The starting design is a 118-residue nanobody (VHH) modelled against a MarR family transcriptional regulator from Burkholderiaceae.

Target sequence: MYDMRLDPQGNLLPGKTWDDSPGLPPAEAEMVLSMLDVPITIDRCFVQICGDLAAAAMLTELSTVESETGRHHDWLQVAPDEFARRLALTQSQQRAARRLLRSKGLIAHRRRKTLLADEFRILWPAVLALLQRKAEERTAHIVWPPVRPGQPQQLNQLQEVQS

Starting nanobody: QVQLVESGGGLVQAGGSLRLSCVVSGSFSDNYIAGWYRQAPGKQRELVAAILPTGETVYVDSVKGRFTISKDNAKKTVYLQMNSLKPEDTADYFCNLDVITDDGIGVWGQGTQVTVSS

Modelled complex:
Amino acid sequence: MYDMRLDPQGNLLPGKTWDDSPGLPPAEAEMVLSMLDVPITIDRCFVQICGDLAAAAMLTELSTVESETGRHHDWLQVAPDEFARRLALTQSQQRAARRLLRSKGLIAHRRRKTLLADEFRILWPAVLALLQRKAEERTAHIVWPPVRPGQPQQLNQLQEVQS
Amino acid sequence: QVQLVESGGGLVQAGGSLRLSCVVSGSFSDNYIAGWYRQAPGKQRELVAAILPTGETVYVDSVKGRFTISKDNAKKTVYLQMNSLKPEDTADYFCNLDVITDDGIGVWGQGTQVTVSS
């Protein structure tokens, strides 16, 4: 029986596993995971409203901290070292990302001298307003304009939108 | 210095209406977000509705078409008109005001209980 998961030398082909789910070979996958931290996760929707990956990564991290700490709609304490460790952002990149998020009205930021810590607050109404606007722009871009009286409906580009 | 006082909560039958008021005292700029949040027992506090400095309003899907947020700058009051109330709307309702400045601070009121009986 020819095993399609193996090369001519009897080694697993890339992306094949013995008795596990599809993916990297077990030995290679375990080695990579044992040597690396978890991936940096960036919410795609935040990239769209921020227009910048570092800002989106910071906003994603803040939303994660909010969920993990249970401090919903409240001040979050995040040290610059944590942003560097979790997001691989330099202090310069963190300052630029913070400045961008503040300029868009998506976060509040303050430094508490008594705690020697930066505090952040996600301004969820502003975030949600931008997310909703982007969703509406996509729907309009897929060409769902209203059908005007006396004009034929264009099924390929224009479609009556039920609003 | 900025303080919020909510009022207008109470007990109402399903299908009924209530109007919540949030009176803001103190000195603050017009560049703020005002919002209504709610928290049911054992649940996380969630956004219900907000009004941005631009006048743009945001609603969560569960209240769209039933709730209306508004403000009266002369009275320094933020309102939440709640129509077609459902038992699922039962919660403590909190007013929040976030002044958007480098020194801006979010301020919360004490909350007002809304109970919708079936």
């Amino acid at each position: 029986m020819y095993d399609m998961r193996l090369d001519p030398q009897g080694n697993l082909l890339p992306g094949k596993t013995w008795d596990d789910s599809p993916g990297l070979p077990p030995a290679e996958a375990e080695m990579v995971l044992s040597m690396l931290d978890v991936p940096i996760t960036i919410d795609r929707c935040f990239v769209q409203i921020c227009g910048d990956l570092a800002a989106a990564a910071m906003l994603t991290e803040l939303s994660t901290v909010e969920s993990e700490t249970g401090r919903h709609h409240d001040w979050l304490q995040v040290a610059p070292d944590e942003f560097a460790r979790r997001l691989a952002l330099t202090q310069s990149q963190q300052r630029a990302a913070r400045r961008l998020l503040r300029s868009k009205g998506l976060i509040a930021h303050r430094r508490r001298k008594t705690l020697l810590a930066d505090e952040f607050r996600i301004l969820w109404p502003a975030v949600l307003a931008l997310l909703q606007r982007k969703a509406e722009e996509r729907t309009a871009h897929i060409v769902w304009p209203p059908v005007r009286p006396g004009q034929p409906q264009q099924l390929n580009q224009l479609q009556e939108v039920q609003s | 210095q900025v303080q919020l006082v909510e009022s207008g909560g109470g007990l109402v039958q399903a299908g009924g209406s209530l109007r919540l008021s949030c009176v803001v005292s103190g000195s603050f700029s017009d560049n703020y977000i005002a919002g209504w949040y709610r928290q049911a027992p054992g649940k996380q506090r969630e956004l219900v509705a907000a009004i941005l400095p631009t006048g743009e309003t945001v609603y969560v899907d569960s209240v769209k078409g039933r709730f209306t947020i508004s403000k009266d700058n002369a009275k320094k009051t933020v309102y939440l008109q709640m129509n077609s109330l459902k038992p699922e709307d039962t919660a403590d309702y909190f007013c929040n005001l976030d002044v958007i400045t480098d020194d801006g601070i979010g301020v919360w009121g004490q909350g007002t209980q809304v109970t919708v009986s079936s």

All structures and binding effects here are computed estimates that have not been tested by experiment. Residues are numbered sequentially along each chain, not by an antibody scheme.

The binder's I33, L47, A50 and L52 gather around target P125, with binder V58 resting on target A129. Three acidic binder residues, E56, D98 and D102, form salt bridges with target R133, R121 and R102 respectively, and binder N96 also hydrogen bonds to R121. From the framework, Y37 and W108 lie against target H73, while Q44 hydrogen bonds to target H72.

## L52G and D102V

The first design combines L52G in CDR2 with D102V in CDR3, and predicted affinity falls sharply. Glycine removes the side chain that covers target P125, and valine cannot keep the salt bridge to target R102. Either loss could matter, but the variant has no reliable pose to inspect. The starting design remains the baseline.

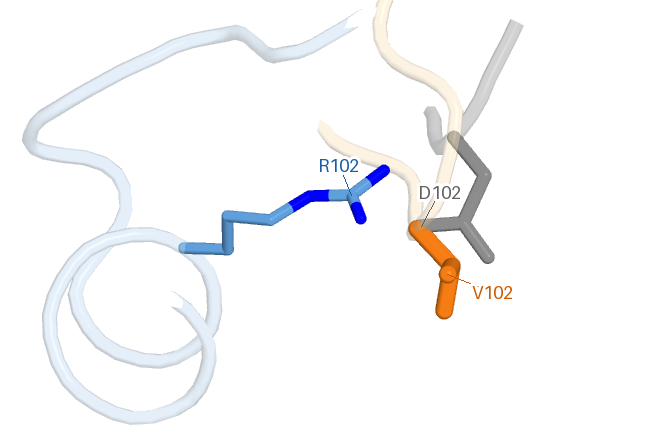
D102V beside target R102, with the old side chain gray, the new one orange and target residues blue, as in all close-ups. Here and below, any dashes link polar atoms that lie close in one sampled model; only those that persist from model to model count as bonds in the text.

## A50V and D98E

With A50V in CDR2 and D98E in CDR3, the modelled interaction gets much weaker, and neither swap is kept. A50 sits against target P125, while D98 pairs with target R121 and touches L123. Both swaps preserve chemical character but add size, which suggests a tight fit at one site or both. No dependable pose emerges to say which.

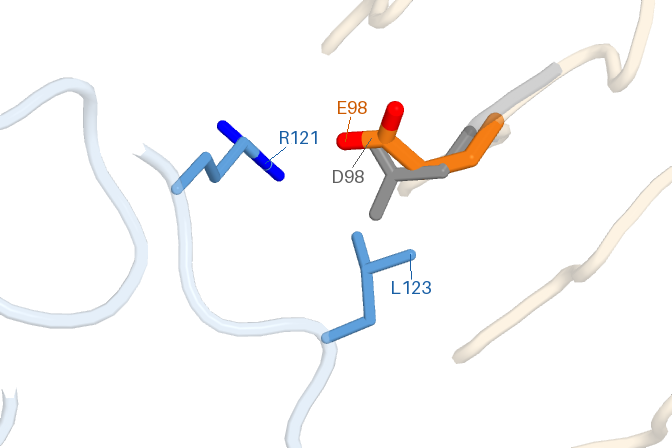
D98E with target R121 and L123, the variant laid onto the earlier pose.

## G106S

Predicted affinity rises with G106S in CDR3. The glycine has no lasting contact, whereas serine lies against target R121 and hydrogen bonds to it. A small hydroxyl side chain plausibly suits this arginine by giving it another polar partner with little added bulk. The backbone of binder Y59 also gains a hydrogen bond to target Q132. This design becomes the baseline.

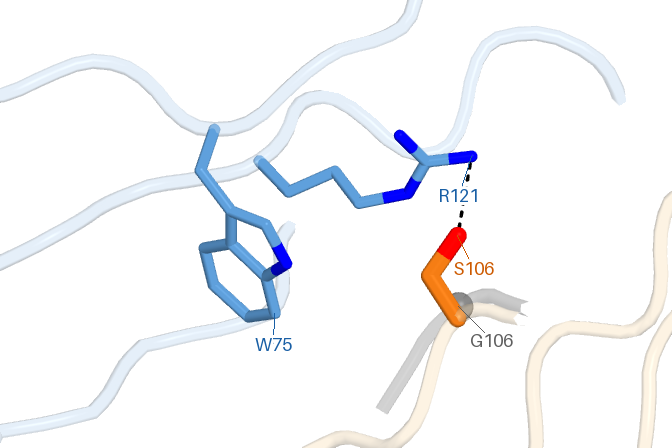
G106S with target W75 and R121.

## D102S

The CDR3 swap D102S leaves predicted affinity about the same and is not carried forward. In this baseline D102 only grazes target R102 and H109, as does serine, so the charge appears dispensable here. Binder N96 and S106 lose their hydrogen bonds to target R121, though the contacts do not explain why that costs so little.

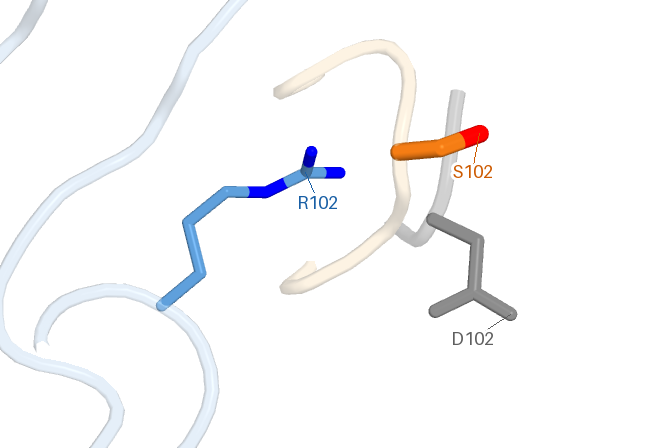
D102S beside target R102.

## V58D

V58D in CDR2 is computed to be strongly unfavorable, so valine stays. It rests on A129 in a target helix, and the aspartate variant cannot be placed with confidence. A likely reason is that a carboxylate would have to shed water against a nonpolar surface that offers it no partner.

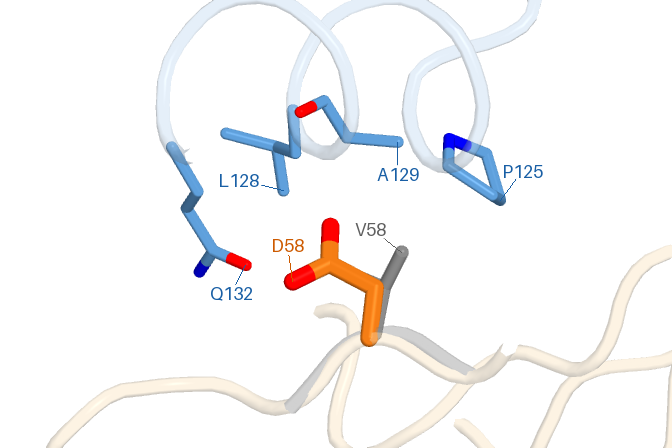
V58D laid onto the earlier pose, with target P125, L128, A129 and Q132.

## A50I and S106A

Pairing A50I in CDR2 with S106A in CDR3 gives a design far inferior by the score, and the baseline stands. Isoleucine adds bulk where A50 meets target P125, and alanine removes the hydroxyl beside target R121. The pose is unresolved. As with A50V, crowding at position 50 is plausible, but neither enlargement is tested alone.

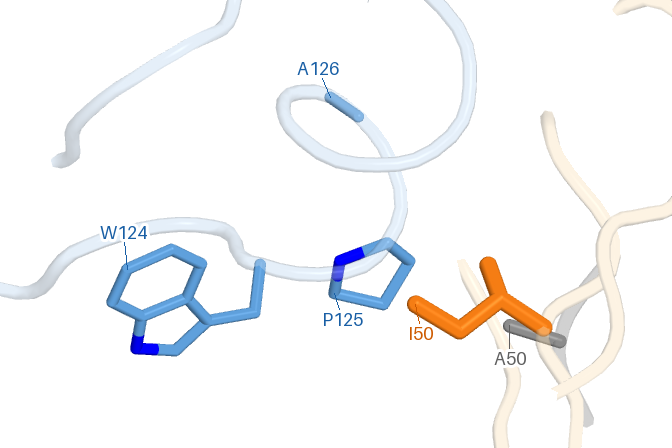
A50I laid onto the earlier pose, with target W124, P125 and A126.

## D98G and G104R

Two CDR3 swaps, D98G and G104R, decrease predicted affinity greatly and are dropped. Glycine gives up the salt bridge from D98 to target R121 and its contact with L123. Arginine brings a long, positive side chain to a spot where G104 just brushes target W75 and R110. Lost pairing and charge repulsion are both possible, with no trustworthy pose to separate them.

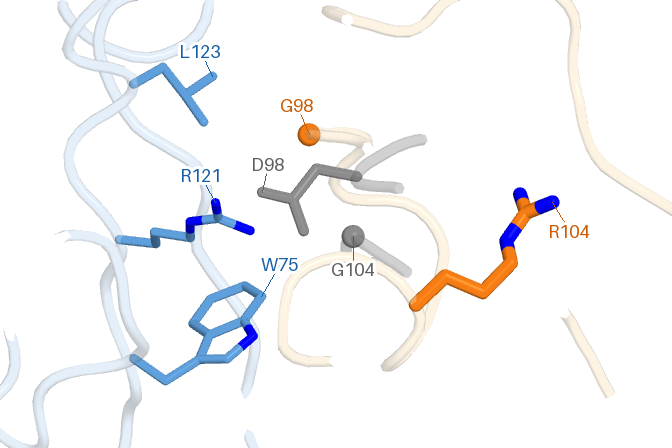
D98G and G104R with target W75, R121 and L123.

## T54D and T57L

The modelled interaction gets stronger with T54D and T57L, both in CDR2. Neither position holds a steady contact with the target before or after, so the contacts do not explain the gain, and neither swap can be credited alone. Both join G106S in the baseline.

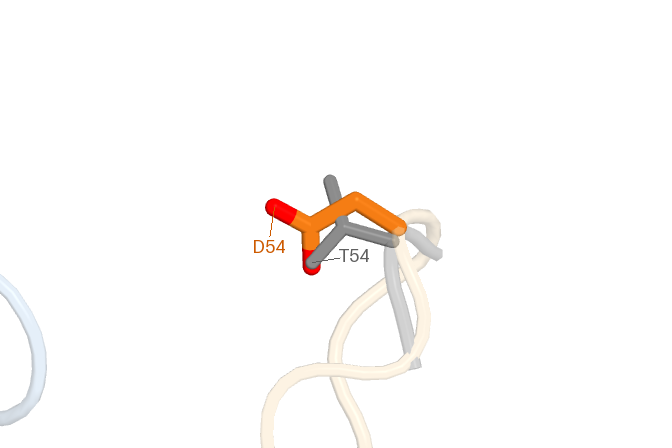
T54D, with no target residue close enough to be drawn.

## Y59S and S106L

Y59S in CDR2 and S106L in CDR3 together are computed to be roughly neutral, and the baseline is unchanged. Position 59 hydrogen bonds to target Q132 through its backbone, so serine keeps that bond. S106 has only a marginal contact with target R121 in this baseline, while leucine settles against it. Both positions seem tolerant, unless their effects cancel.

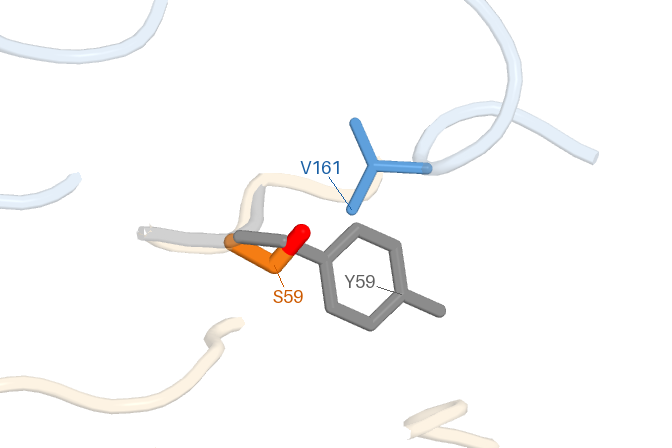
Y59S with target V161, the old binder laid onto the new pose.

## D102T and S106D

Predicted affinity falls when CDR3 takes D102T and S106D, and neither is retained. In this baseline D102 has its salt bridge to target R102, whereas threonine only skims R102 and H109. D106 gains a salt bridge to target R121 and a hydrogen bond to target W75. The contacts do not settle why this trade is unfavorable, a reminder that new polar contacts need not improve a design.

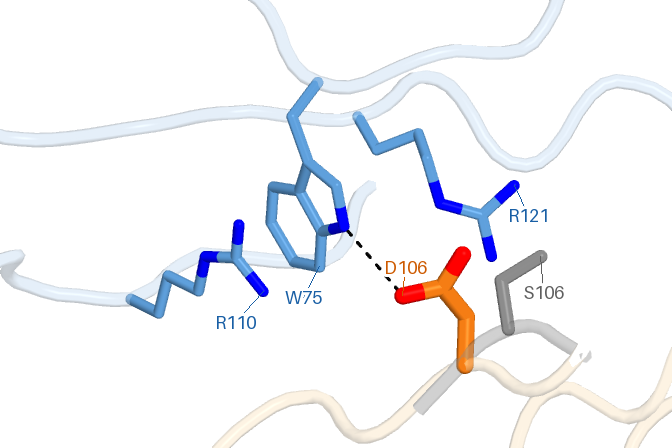
S106D with target W75, R110 and R121.

## D98Q

On its own, D98Q in CDR3 makes the modelled interaction much weaker. Glutamine still hydrogen bonds to target R121, but the salt bridge is gone and the pose shifts. This isolated swap suggests that aspartate's charge, its short reach or both help hold the binder against this target strand. D98 stays.

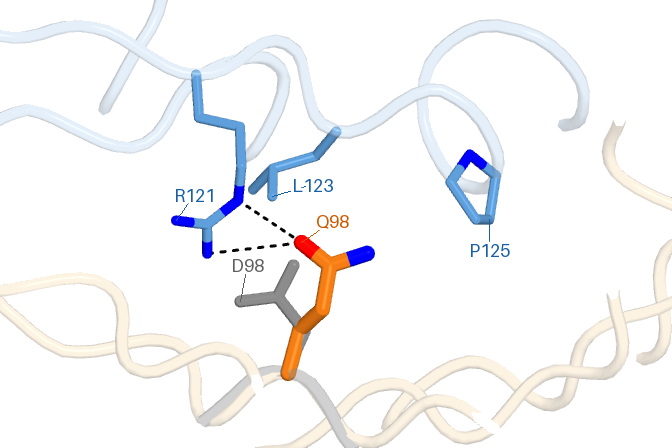
D98Q with target R121, L123 and P125.

## L52S and G104Y

The design with L52S in CDR2 and G104Y in CDR3 is far inferior by the score and is set aside. Tyrosine spreads over target W75, A108, R121 and L123 and hydrogen bonds to R121, where glycine makes little contact. Serine, however, loses the leucine's hold on target P125 and A126, and binder Y59 and D102 lose their links to target Q132 and R102. These losses may outweigh the new packing, or the large ring may itself be disruptive.

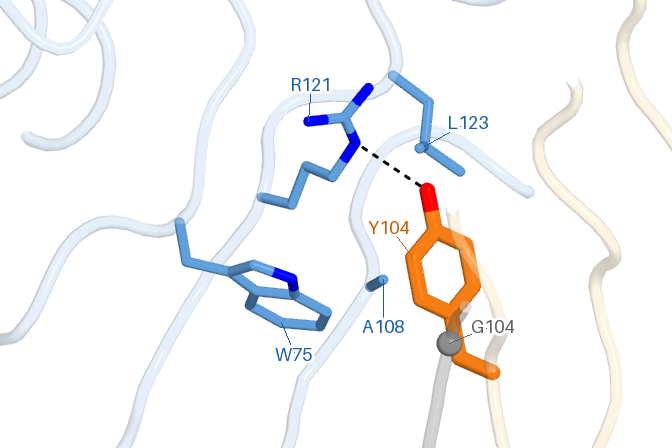
G104Y with target W75, A108, R121 and L123.

## G104P

G104P in CDR3 increases predicted affinity. Where glycine hardly reaches the target, proline nestles against its W75, A108, H109 and R110, with a backbone hydrogen bond to R110. Binder D103 gains a salt bridge to target R112 as D102 loses its own to R102, and binder D98 and S106 add packing against target R121 and W75 respectively. Proline's ring restricts the backbone and may hold the loop in a shape that fits this strand. The swap enters the baseline.

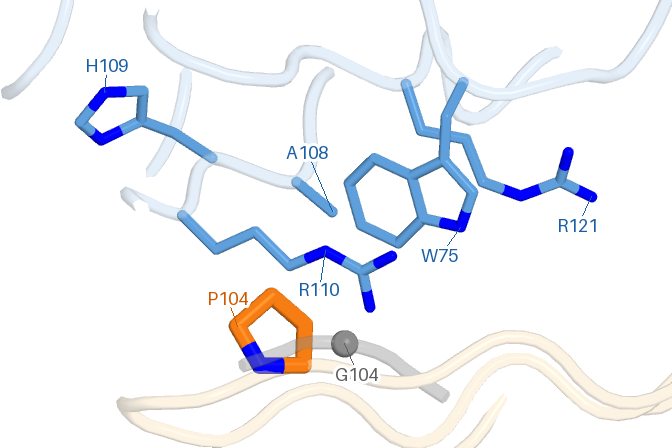
G104P with target W75, A108, H109, R110 and R121.

## E56G and I100L

Predicted affinity holds about steady with E56G in CDR2 and I100L in CDR3, so the baseline stays. Leucine keeps the nonpolar contact that isoleucine makes with target L123. Glycine loses the salt bridge to target R133, which suggests that this pair contributes little, unless I100L compensates.

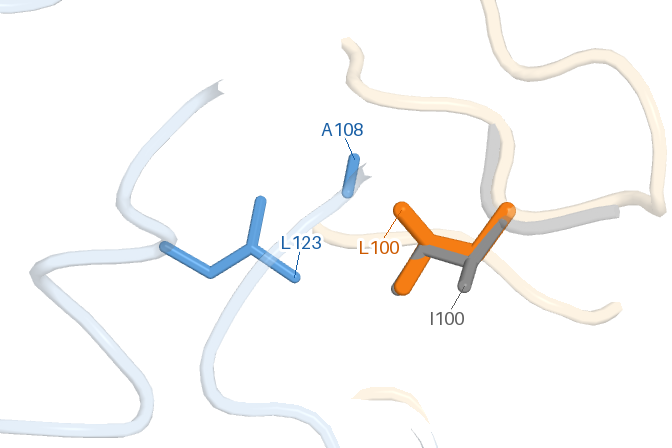
I100L with target A108 and L123.

## P104I

The CDR3 swap P104I is computed to be highly unfavorable. Isoleucine touches target A108 and L123 but lacks proline's contacts with W75, H109 and R110, including the backbone hydrogen bond. Binder D98 and I100 also come off target L123, and D98 loses its packing against R121. Proline is kept, and its shape seems to matter more than nonpolar bulk.

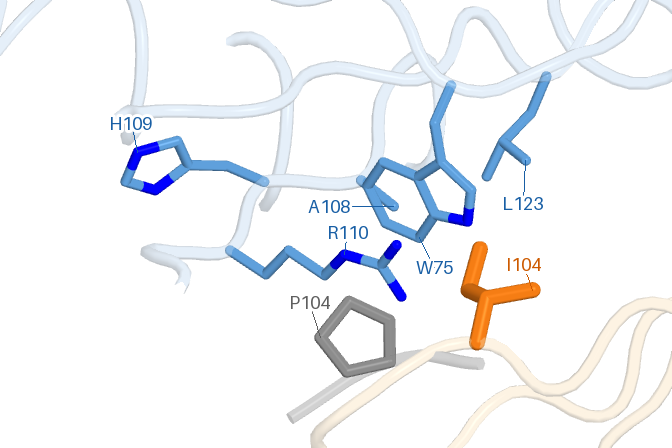
P104I with target W75, A108, H109, R110 and L123.

## L52W and V58T

With L52W and V58T in CDR2, predicted affinity decreases steeply, and both are discarded. L52 covers target P125 and A126, and V58 covers target L128 and A129. Tryptophan may be too large for its place on this helix, while threonine puts a hydroxyl into a nonpolar contact. The model finds no convincing pose, so the cause remains open.

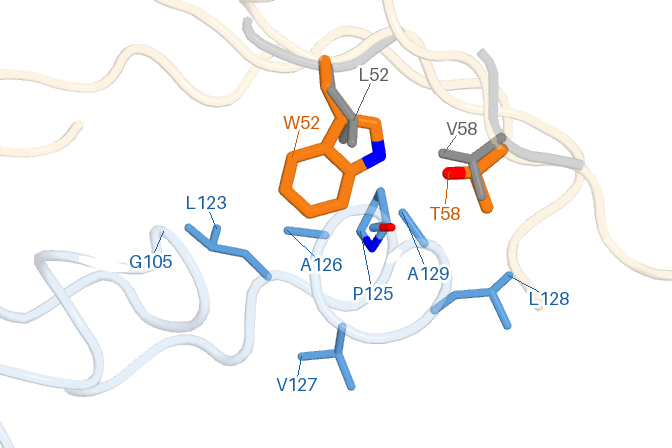
L52W and V58T laid onto the earlier pose, with target G105, L123 and P125 through A129.

## N96Y and D98N

The modelled interaction gets far weaker with N96Y and D98N in CDR3, leaving the baseline as it is. Both original residues engage target R121. The variant adopts a different pose, with Y96 on target P125 and N98 hydrogen bonding to the backbone of target G105. Asparagine is close to aspartate in size, which points toward a need for charge, although the tyrosine could also drive the change.

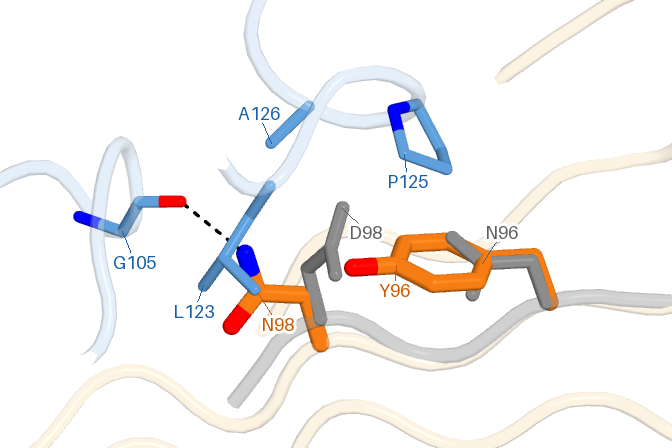
D98N and N96Y with target G105, L123, P125 and A126, the old binder laid onto the new pose.

## I33E and I105M

I33E in CDR1 with I105M in CDR3 brings a large fall in predicted affinity, and neither is adopted. I33 spans target L123 and P125, whereas glutamate reaches only P125 and brings charge to a nonpolar patch. Methionine loses only the faint contacts of binder I105 with target W75 and R110. I33E is the likelier cause, though it is not isolated.

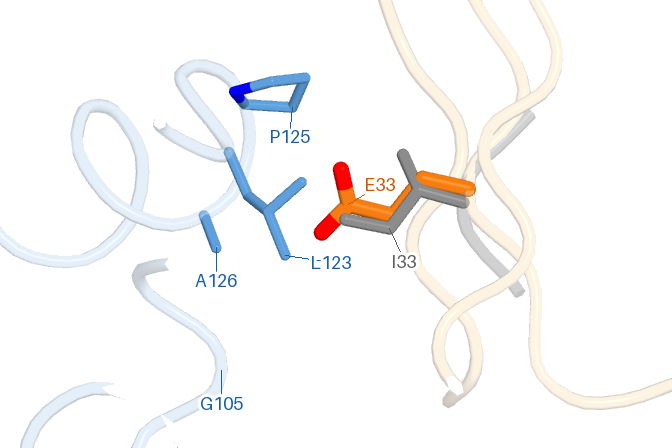
I33E with target G105, L123, P125 and A126.

## The resulting design

The best design overall carries T54D, T57L, G104P and G106S. It is far superior to the start by the score, and its interface is predicted with confidence.

Final nanobody: QVQLVESGGGLVQAGGSLRLSCVVSGSFSDNYIAGWYRQAPGKQRELVAAILPDGELVYVDSVKGRFTISKDNAKKTVYLQMNSLKPEDTADYFCNLDVITDDPISVWGQGTQVTVSS

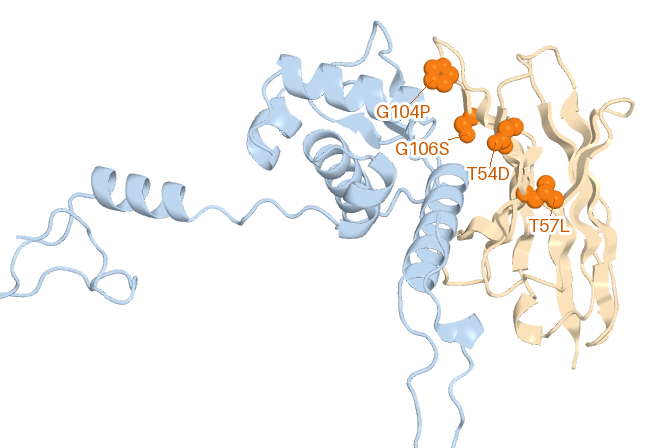
The whole final complex, with the target pale blue, the binder pale orange and side chains that differ from the start as orange spheres.

## What this target wants

The predictions favor nonpolar cover over target L123 and the helical stretch from P125 to A129, supplied by binder I33, L47, A50, L52, V58 and I100. Framework Y37, Q44 and W108 hold target H72 and H73, though no swap tests them.

Along the target's strands, the predictions favor aspartate at binder position 98 facing target R121, supported by N96 and S106. At position 104 they favor proline, which fits against target W75 and A108 through R110 while binder D103 reaches target R112. The salt bridges from binder positions 56 and 102 appear less important, and D54 with L57 is favored for reasons the contacts do not reveal.

The clearest things to avoid are an acid at binder position 58, replacing D98, and exchanging P104 for isoleucine. Paired swaps also caution, less conclusively, against enlarging A50, making L52 much smaller or larger, and putting a charge at position 33.